# Side-chain replacements in a minibinder against dihydroneopterin aldolase

A lysine stands out at this site on bacterial dihydroneopterin aldolase. It sits on a target helix, where the starting minibinder meets it with a salt bridge, a backbone hydrogen bond and side-chain packing.

Target sequence: MKIDIEGLEFKCIIGILDFERVKKQKVIINLSFEYDFSNDKFIDYSEVVDLIKQTMKKEKFQLIEDAVLYLTELLNQTYEIKNLKLKISKPTILKDCIVSLSN

Starting binder, 78 residues: GLSREGRRLVREFERAARRRDPVGMLRAIREGRRDKEAMKAFLRALKRYRRSFKDEPDKLYRRIAEKKVLRYYRRLSQ

Backbone model:
């Protein structure tokens, strides 16, 4: 079974620049992963969303790379999943494009 | 009683709990997943440090850790 969570959008502190340390920025998170449904295993997608959102707000990551790596490990440790794909986007940091990093 | 490896995992878990570090807690739980005494010790630690997890997201991290310990404990009790 595959879960896709697309367009998870919220504001948090992220980045290394002086203004980024104090002003919340919009982030967009897209992820997907696979899990074995046949073993009566259930993954609460609302819990996944809450975990990501609250962790991003708590950690106030400087580098997007650190956020991607931390969330990747957190989700793989929390859930029995495989093939986790995770992308974090900062849609407002540049005027003419969206900057994203992926695991 | 706890083995030497079990005591190490409990110490690692308790350090992570004090620091409100969910990755550290979950790593210790996974490493101890076949050790029934460690699972019991993790549950005792979660009760002992309850006040450290009174606000979000720490409450969420504690709930996830407890749920995972209970799942492993049930598997070991089959």
């Amino acid at each position: 079974m595959k879960i896709d969570i697309e367009g998870l959008e919220f504001k948090c502190i992220i980045g290394i620049l002086d203004f980024e340390r104090v002003k919340k920025q919009k982030v967009i998170i897209n992820l997907s992963f696979e899990y074995d449904f046949s073993n009566d295993k259930f993954i609460d997608y609302s819990e996944v969303v809450d975990l990501i959102k609250q962790t991003m707000k708590k950690e106030k990551f400087q580098l997007i790379e650190d956020a991607v790596l931390y969330l990747t490990e957190l989700l793989n440790q929390t859930y029995e999943i495989k093939n986790l794909k995770l992308k974090i986007s900062k849609p407002t940091i540049l005027k003419d494009c969206i900057v994203s990093l992926s695991n | 009683g706890l083995s030497r490896e079990g005591r190490r995992l409990v110490r690692e878990f308790e350090r992570a709990a004090r620091r409100r570090d969910p990755v550290g807690m979950l790593r210790a739980i996974r490493e101890g997943r076949r050790d029934k005494e460690a699972m019991k010790a993790f549950l005792r630690a979660l009760k002992r440090y309850r006040r450290s997890f009174k606000d979000e997201p720490d409450k969420l991290y504690r709930r996830i850790a407890e749920k995972k310990v209970l799942r492993y404990y049930r598997r070991l009790s089959q």

Nothing here has been measured at the bench; all structures and outcomes are computed predictions.

That lysine is target Lys58. The binder's helix 4 runs along it and target Glu47, Asp50, Leu51, Gln54 and Thr55, while helix 2 covers target Tyr70, Glu73, Leu74, Gln77 and Thr78. Each candidate comes from a script and is compared with the current lead, initially the starting binder.

## Ile64 to Leu

Our model estimates that Ile64 to Leu boosts binding. Both side chains pack from helix 4 against target Glu47, Leu51 and Thr78, while binder Lys68 shifts its hydrogen bond from the backbone of target Thr78 to that of Gln77. Leucine branches farther from the backbone and generally suits helices better, so it may fit this spot more comfortably. This candidate becomes the current lead.

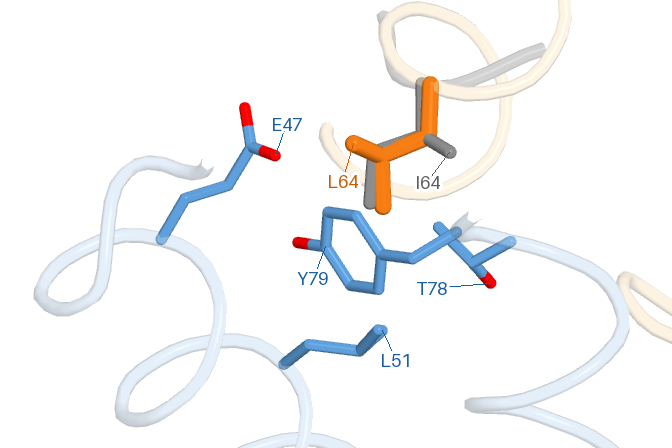
Ile64 to Leu, with the old side chain gray, the new one orange, and target Glu47, Leu51, Thr78 and Tyr79 blue. Only one of the repeated predictions is pictured each time, with dashes for its possible hydrogen bonds; the discussion ignores those that don't recur across predictions.

## Asp21 to Ile

A comment on Asp21 to Ile: it seems to hurt predicted binding badly. The aspartate, in a binder loop, only grazes target Tyr70, yet with isoleucine the binder can no longer be placed reliably. So faint a contact doesn't explain that. Aspartate often caps the start of a helix, and it may do so for helix 2. Asp21 stays.

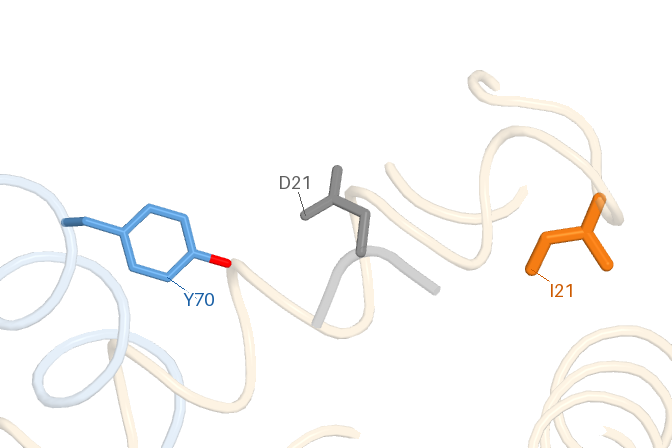
Asp21 to Ile near target Tyr70, with the candidate laid onto the earlier design's pose.

## Arg30 to Pro and Tyr61 to Trp

Here's my read on Arg30 to Pro with Tyr61 to Trp: probably a large loss in predicted affinity. In the current lead, Arg30 on helix 2 hydrogen-bonds to the backbone of target Asn76, and Tyr61 on helix 4 lies against target Leu51 and Lys58 while bonding to Thr55. The candidate has no trustworthy docked arrangement and is dropped. Proline could disrupt the helix, or tryptophan, bulkier and lacking the hydroxyl, could fit poorly; the effects can't be separated.

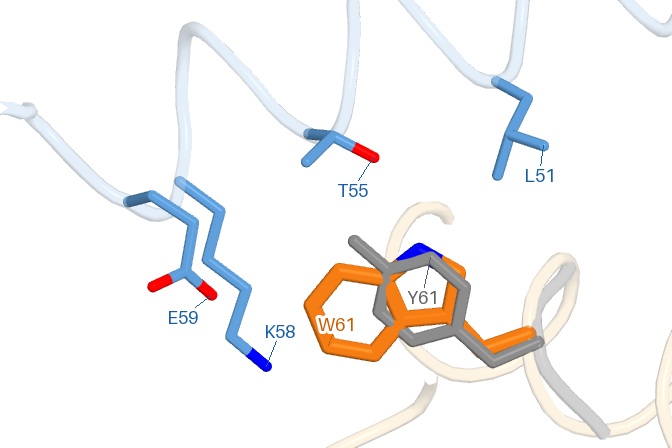
Tyr61 to Trp beside target Leu51, Thr55, Lys58 and Glu59.

## Arg20 to Lys and Leu26 to Gln

Arg20 to Lys plus Leu26 to Gln strengthens binding, by the model's estimate. Binder loop position 20 keeps its hydrogen bond to target Lys58, made through the binder's backbone. On helix 2, glutamine rests against target Gln77 and Thr78 as leucine did, and its amide may suit those polar neighbours.

Binder Arg27 also gains packing against target Gln77, and binder Lys68 recovers its bond to the target Thr78 backbone. Neither replacement can take sole credit, and both carry forward.

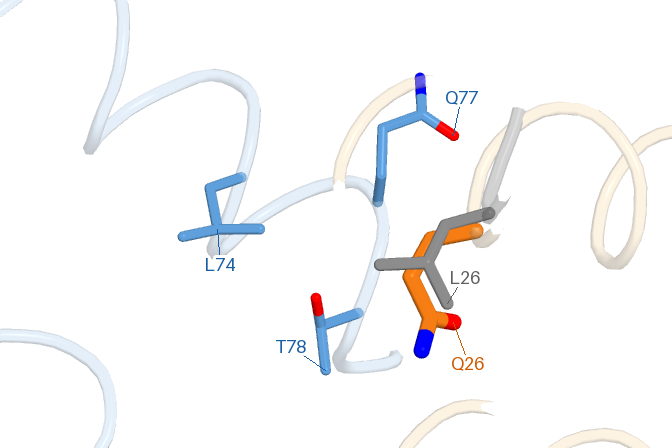
Leu26 to Gln with target Leu74, Gln77 and Thr78.

## Arg71 to Met and Arg75 to Gly

The note on Arg71 to Met with Arg75 to Gly is that they seem to hurt modelled binding. On helix 4, Arg71 hydrogen-bonds to the backbone of target Asp40, and Arg75 forms salt bridges with target Asp40 and Glu80. Methionine merely brushes Glu80, and glycine makes no lasting contact. Binder Arg30, Lys68 and Tyr72 pick up interactions with Glu80, apparently without making up the difference. Both arginines remain.

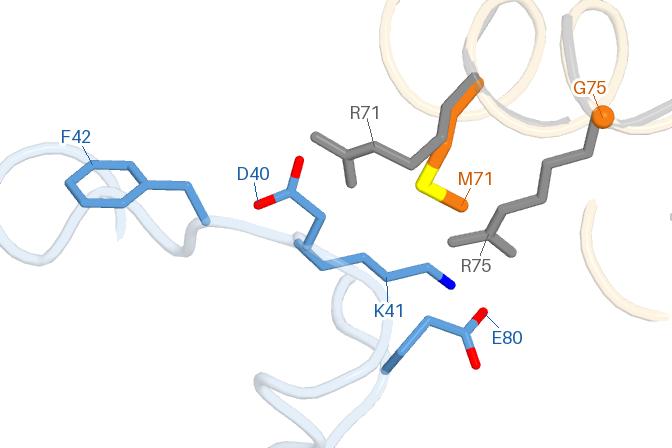
Arg71 to Met and Arg75 to Gly opposite target Asp40, Lys41, Phe42 and Glu80.

## Tyr61 to Leu

I read Tyr61 to Leu as a likely steep drop in computed affinity. Leucine hardly reaches target Leu51 and Lys58 and cannot hydrogen-bond to Thr55. Packing also disappears between binder Pro57 and target Lys58, and between binder Leu64 and target Thr78. Being hydrophobic is apparently not enough here: the tyrosine's reach and hydroxyl probably help seat helix 4. The current lead keeps it.

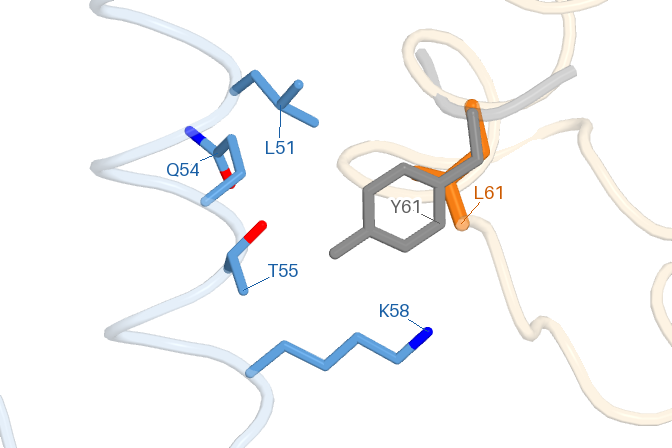
Tyr61 to Leu among target Leu51, Gln54, Thr55 and Lys58.

## Lys67 to Ile

Our model estimates that Lys67 to Ile diminishes binding. The lysine on helix 4 forms a salt bridge with target Glu47, whereas the shorter, uncharged isoleucine scarcely meets it. Binder Arg71 also loses its bond to the target Asp40 backbone. The missing charge pair is the simplest explanation, and the candidate is set aside.

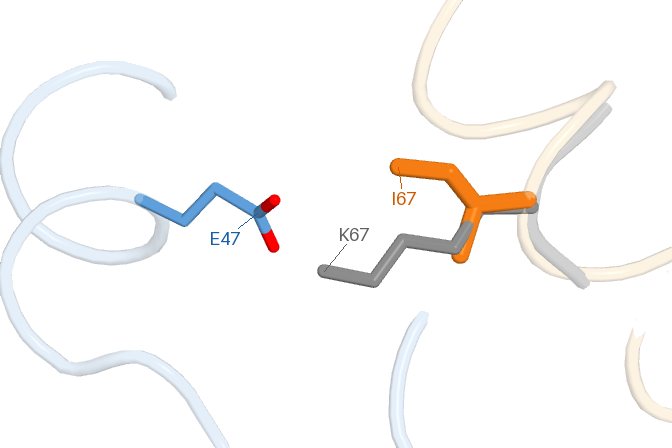
Lys67 to Ile facing target Glu47.

## Tyr72 to Phe

On Tyr72 to Phe: this seems to weaken predicted binding. Either ring on helix 4 has only marginal contact with target Glu80, so the direct contacts explain little. Elsewhere, binder Arg30 loses its bond to target Asn76, binder Arg71 and Arg75 let go of target Asp40, and Arg75 ends up near the like-charged target Lys41. Removing the hydroxyl may unsettle this polar network indirectly. Tyr72 stays.

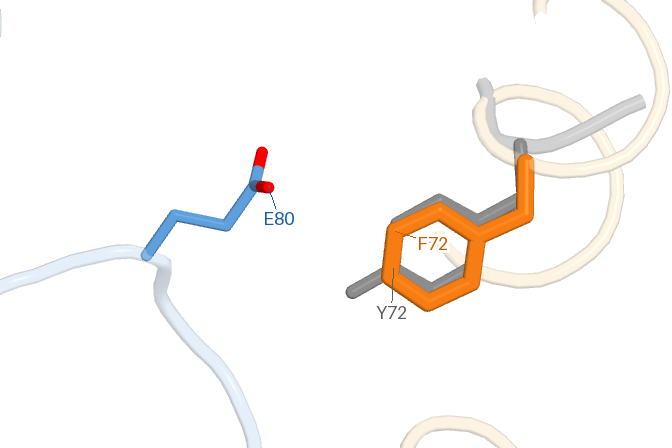
Tyr72 to Phe near target Glu80.

## Val23 to Thr

My read on Val23 to Thr is probably no real difference in predicted affinity. Valine on helix 2 sits against target Tyr70, Glu73 and Leu74, and the similarly shaped threonine retains Glu73 and Leu74. Binder Leu60 gains contact with target Gln54 and binder Tyr72 bonds to target Glu80, while binder Leu64 comes off target Thr78. These shifts may roughly cancel, and the current lead keeps valine.

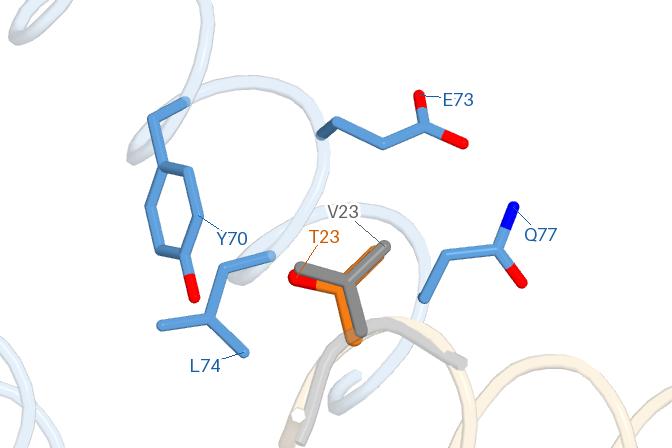
Val23 to Thr with target Tyr70, Glu73, Leu74 and Gln77.

## Leu60 to Phe

By the model's estimate, Leu60 to Phe leaves binding about unchanged. Either residue packs from helix 4 against target Asp50 and Leu51, suggesting room for a larger hydrophobic group but no reward for it. Among other shifts, binder Lys68 trades its hydrogen bonds to the target backbone for a salt bridge with target Glu47 and packing against Thr78. Leucine is retained.

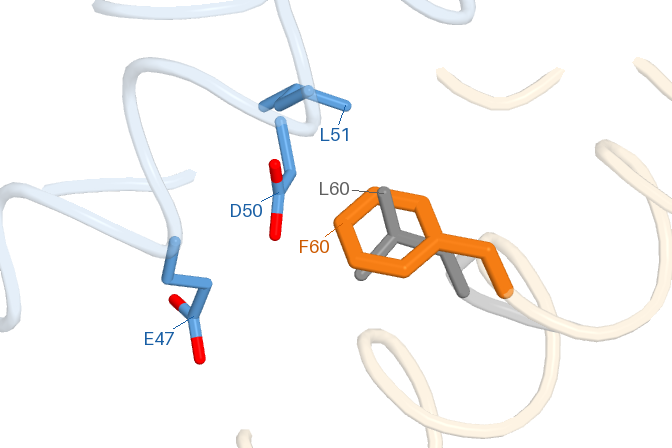
Leu60 to Phe beside target Glu47, Asp50 and Leu51.

## Arg62 to Phe

A comment on Arg62 to Phe: it seems to help predicted binding. Neither residue at this helix 4 position makes persistent contact with the target, and the only interface change is that binder Tyr61 stops packing against target Lys58. The contacts don't explain the gain, though an effect on the binder's own fold is possible. This candidate becomes the current lead.

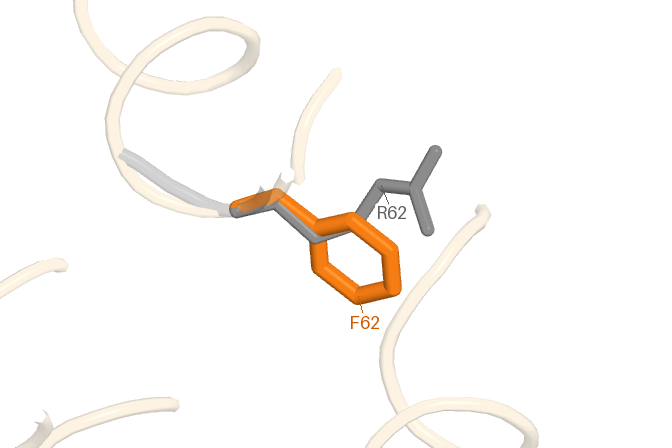
Arg62 to Phe, with no target residue close enough to draw.

## Gln26 to Glu

Here's how I read Gln26 to Glu: probably a major loss in modelled affinity. Glutamate still lies against target Gln77 and Thr78, and binder Tyr72 even gains a hydrogen bond to target Glu80, so lost contacts aren't the explanation. Since leucine and glutamine are both accommodated, I suspect the charge. A carboxylate is costly to shield from water and could be repelled by acidic target residues such as Glu73 and Glu80. Gln26 stays.

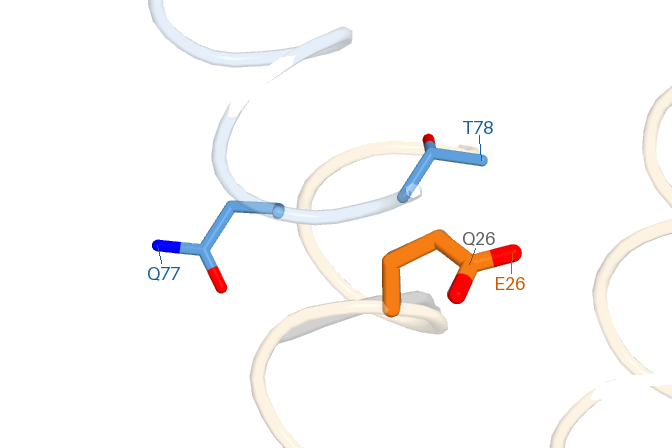
Gln26 to Glu against target Gln77 and Thr78.

## Tyr61 to Glu

Our model estimates that Tyr61 to Glu sharply diminishes binding. Glutamate forms a salt bridge with target Lys58, but binder Asp58 loses its own bridge to that lysine, so the target merely changes partners. Meanwhile, the packing against target Leu51 and the hydrogen bond to Thr55 are gone. As with leucine here, giving those up is the likely cost, and the tyrosine is kept.

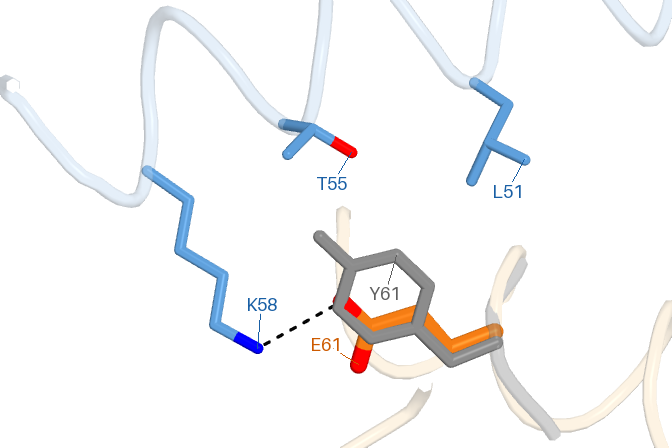
Tyr61 to Glu with target Leu51, Thr55 and Lys58.

## Lys67 to Gln

As for Lys67 to Gln, it seems to hurt computed binding. The salt bridge to target Glu47 gives way to a glancing contact, although binder Tyr61 regains its packing against target Lys58. Polar glutamine and nonpolar isoleucine both fall short, which points to the positive charge as the useful feature. The current lead is unchanged.

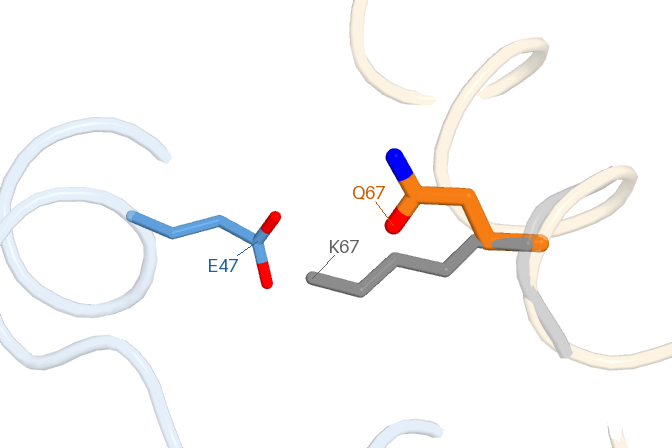
Lys67 to Gln opposite target Glu47.

## Asp58 to Trp and Arg75 to Tyr

My take on Asp58 to Trp with Arg75 to Tyr: probably a large fall in predicted affinity. Tryptophan leans on target Lys58 where aspartate formed a salt bridge, and tyrosine finds no stable contact where arginine paired with target Glu80. Binder Tyr72 gains a hydrogen bond to Glu80, but helix 4 loses a charge pair toward each end. That plausibly explains the fall, though either replacement could dominate. Neither carries forward.

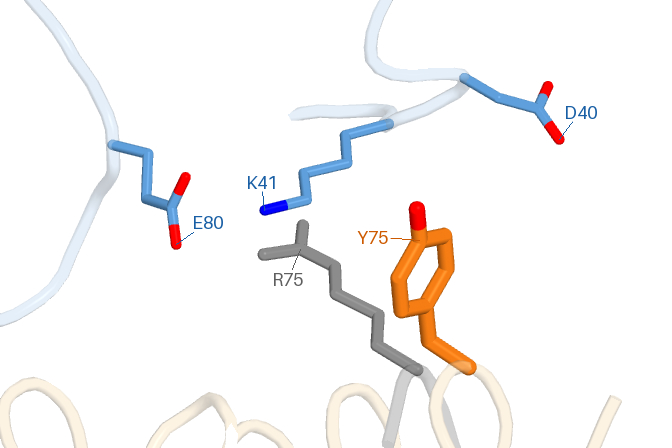
Arg75 to Tyr near target Asp40, Lys41 and Glu80.

## Glu56 to Gln and Asp58 to Gly

Glu56 to Gln together with Asp58 to Gly reduces binding in the model. In the binder loop, glutamine settles against target Gln54, which glutamate only skimmed. Binder Leu60 also gains packing against Gln54, as does binder Tyr61 against target Lys58. Glycine, however, gives up the salt bridge to Lys58 and may loosen helix 4. That could outweigh the added packing, though neither replacement is tested alone. The pair is dropped.

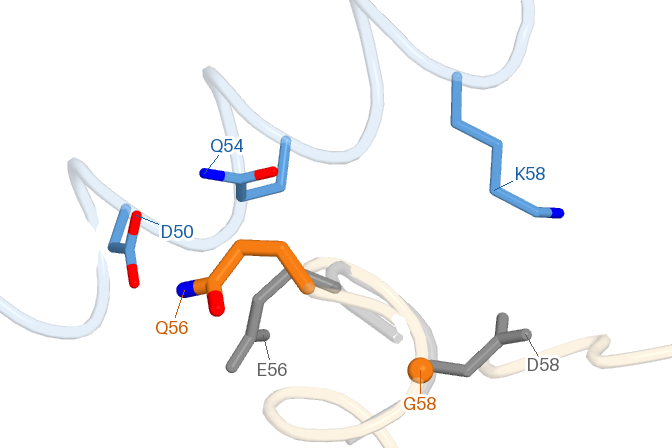
Glu56 to Gln and Asp58 to Gly with target Asp50, Gln54 and Lys58.

## Leu60 to Gln

The note on Leu60 to Gln is that it seems to weaken predicted binding. Glutamine packs against the same target residues, Asp50 and Leu51, so the contacts alone don't account for it. Given that phenylalanine is tolerated, I infer that target Leu51 prefers a nonpolar neighbour here. Leu60 stays.

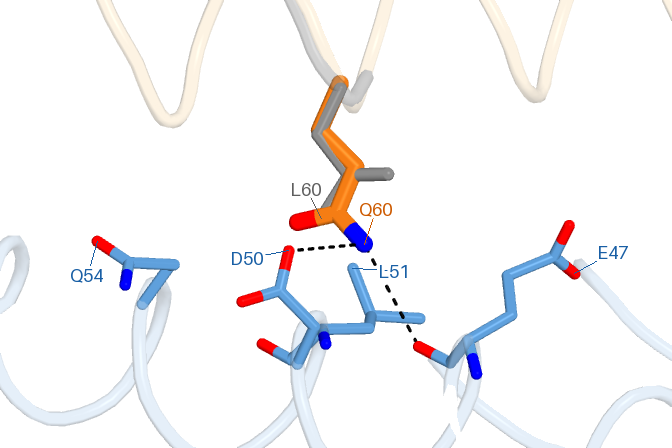
Leu60 to Gln among target Glu47, Asp50, Leu51 and Gln54.

## The design with Leu64, Lys20, Gln26 and Phe62

The best design overall combines Ile64 to Leu, Arg20 to Lys, Leu26 to Gln and Arg62 to Phe. It is predicted to be far better than the starting binder, and its interface is modelled with confidence.

Final sequence: GLSREGRRLVREFERAARRKDPVGMQRAIREGRRDKEAMKAFLRALKRYRRSFKDEPDKLYFRLAEKKVLRYYRRLSQ

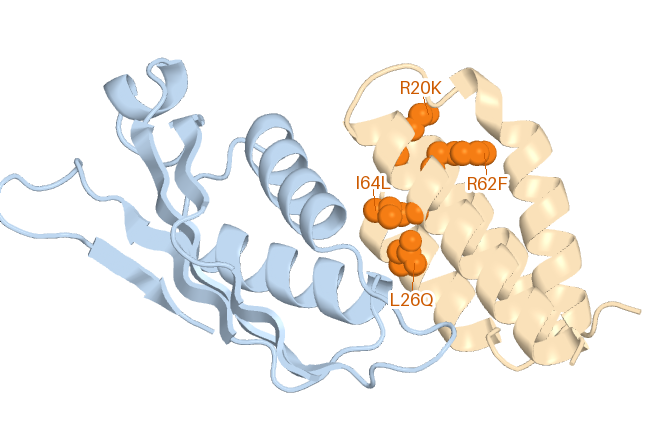
The whole final complex, with the target pale blue, the binder pale orange and the side chains that differ from the start as orange spheres.

## What this target wants from a binder

The predictions favor a hydrophobic centre over target Leu51. On the binder, that means tyrosine at 61, which also hydrogen-bonds to target Thr55, leucine rather than isoleucine at 64, and leucine or phenylalanine at 60.

Around that centre, they favor complementary charges. The clearest case is binder Lys67 opposite target Glu47. Binder Asp58 against target Lys58 and binder Arg75 against target Glu80 also look worth keeping, though that evidence comes from paired replacements.

On helix 2, the model accepts valine or threonine at 23, against target Glu73 and Leu74, and prefers an uncharged residue at 26, against target Gln77 and Thr78. It also favors binder Asp21, Phe62 and Tyr72, despite their having little or no target contact.

The predictions argue against glutamate at binder positions 26 and 61, leucine at 61, glutamine at 60, a neutral residue at 67 and isoleucine at 21, as well as proline at 30 combined with tryptophan at 61.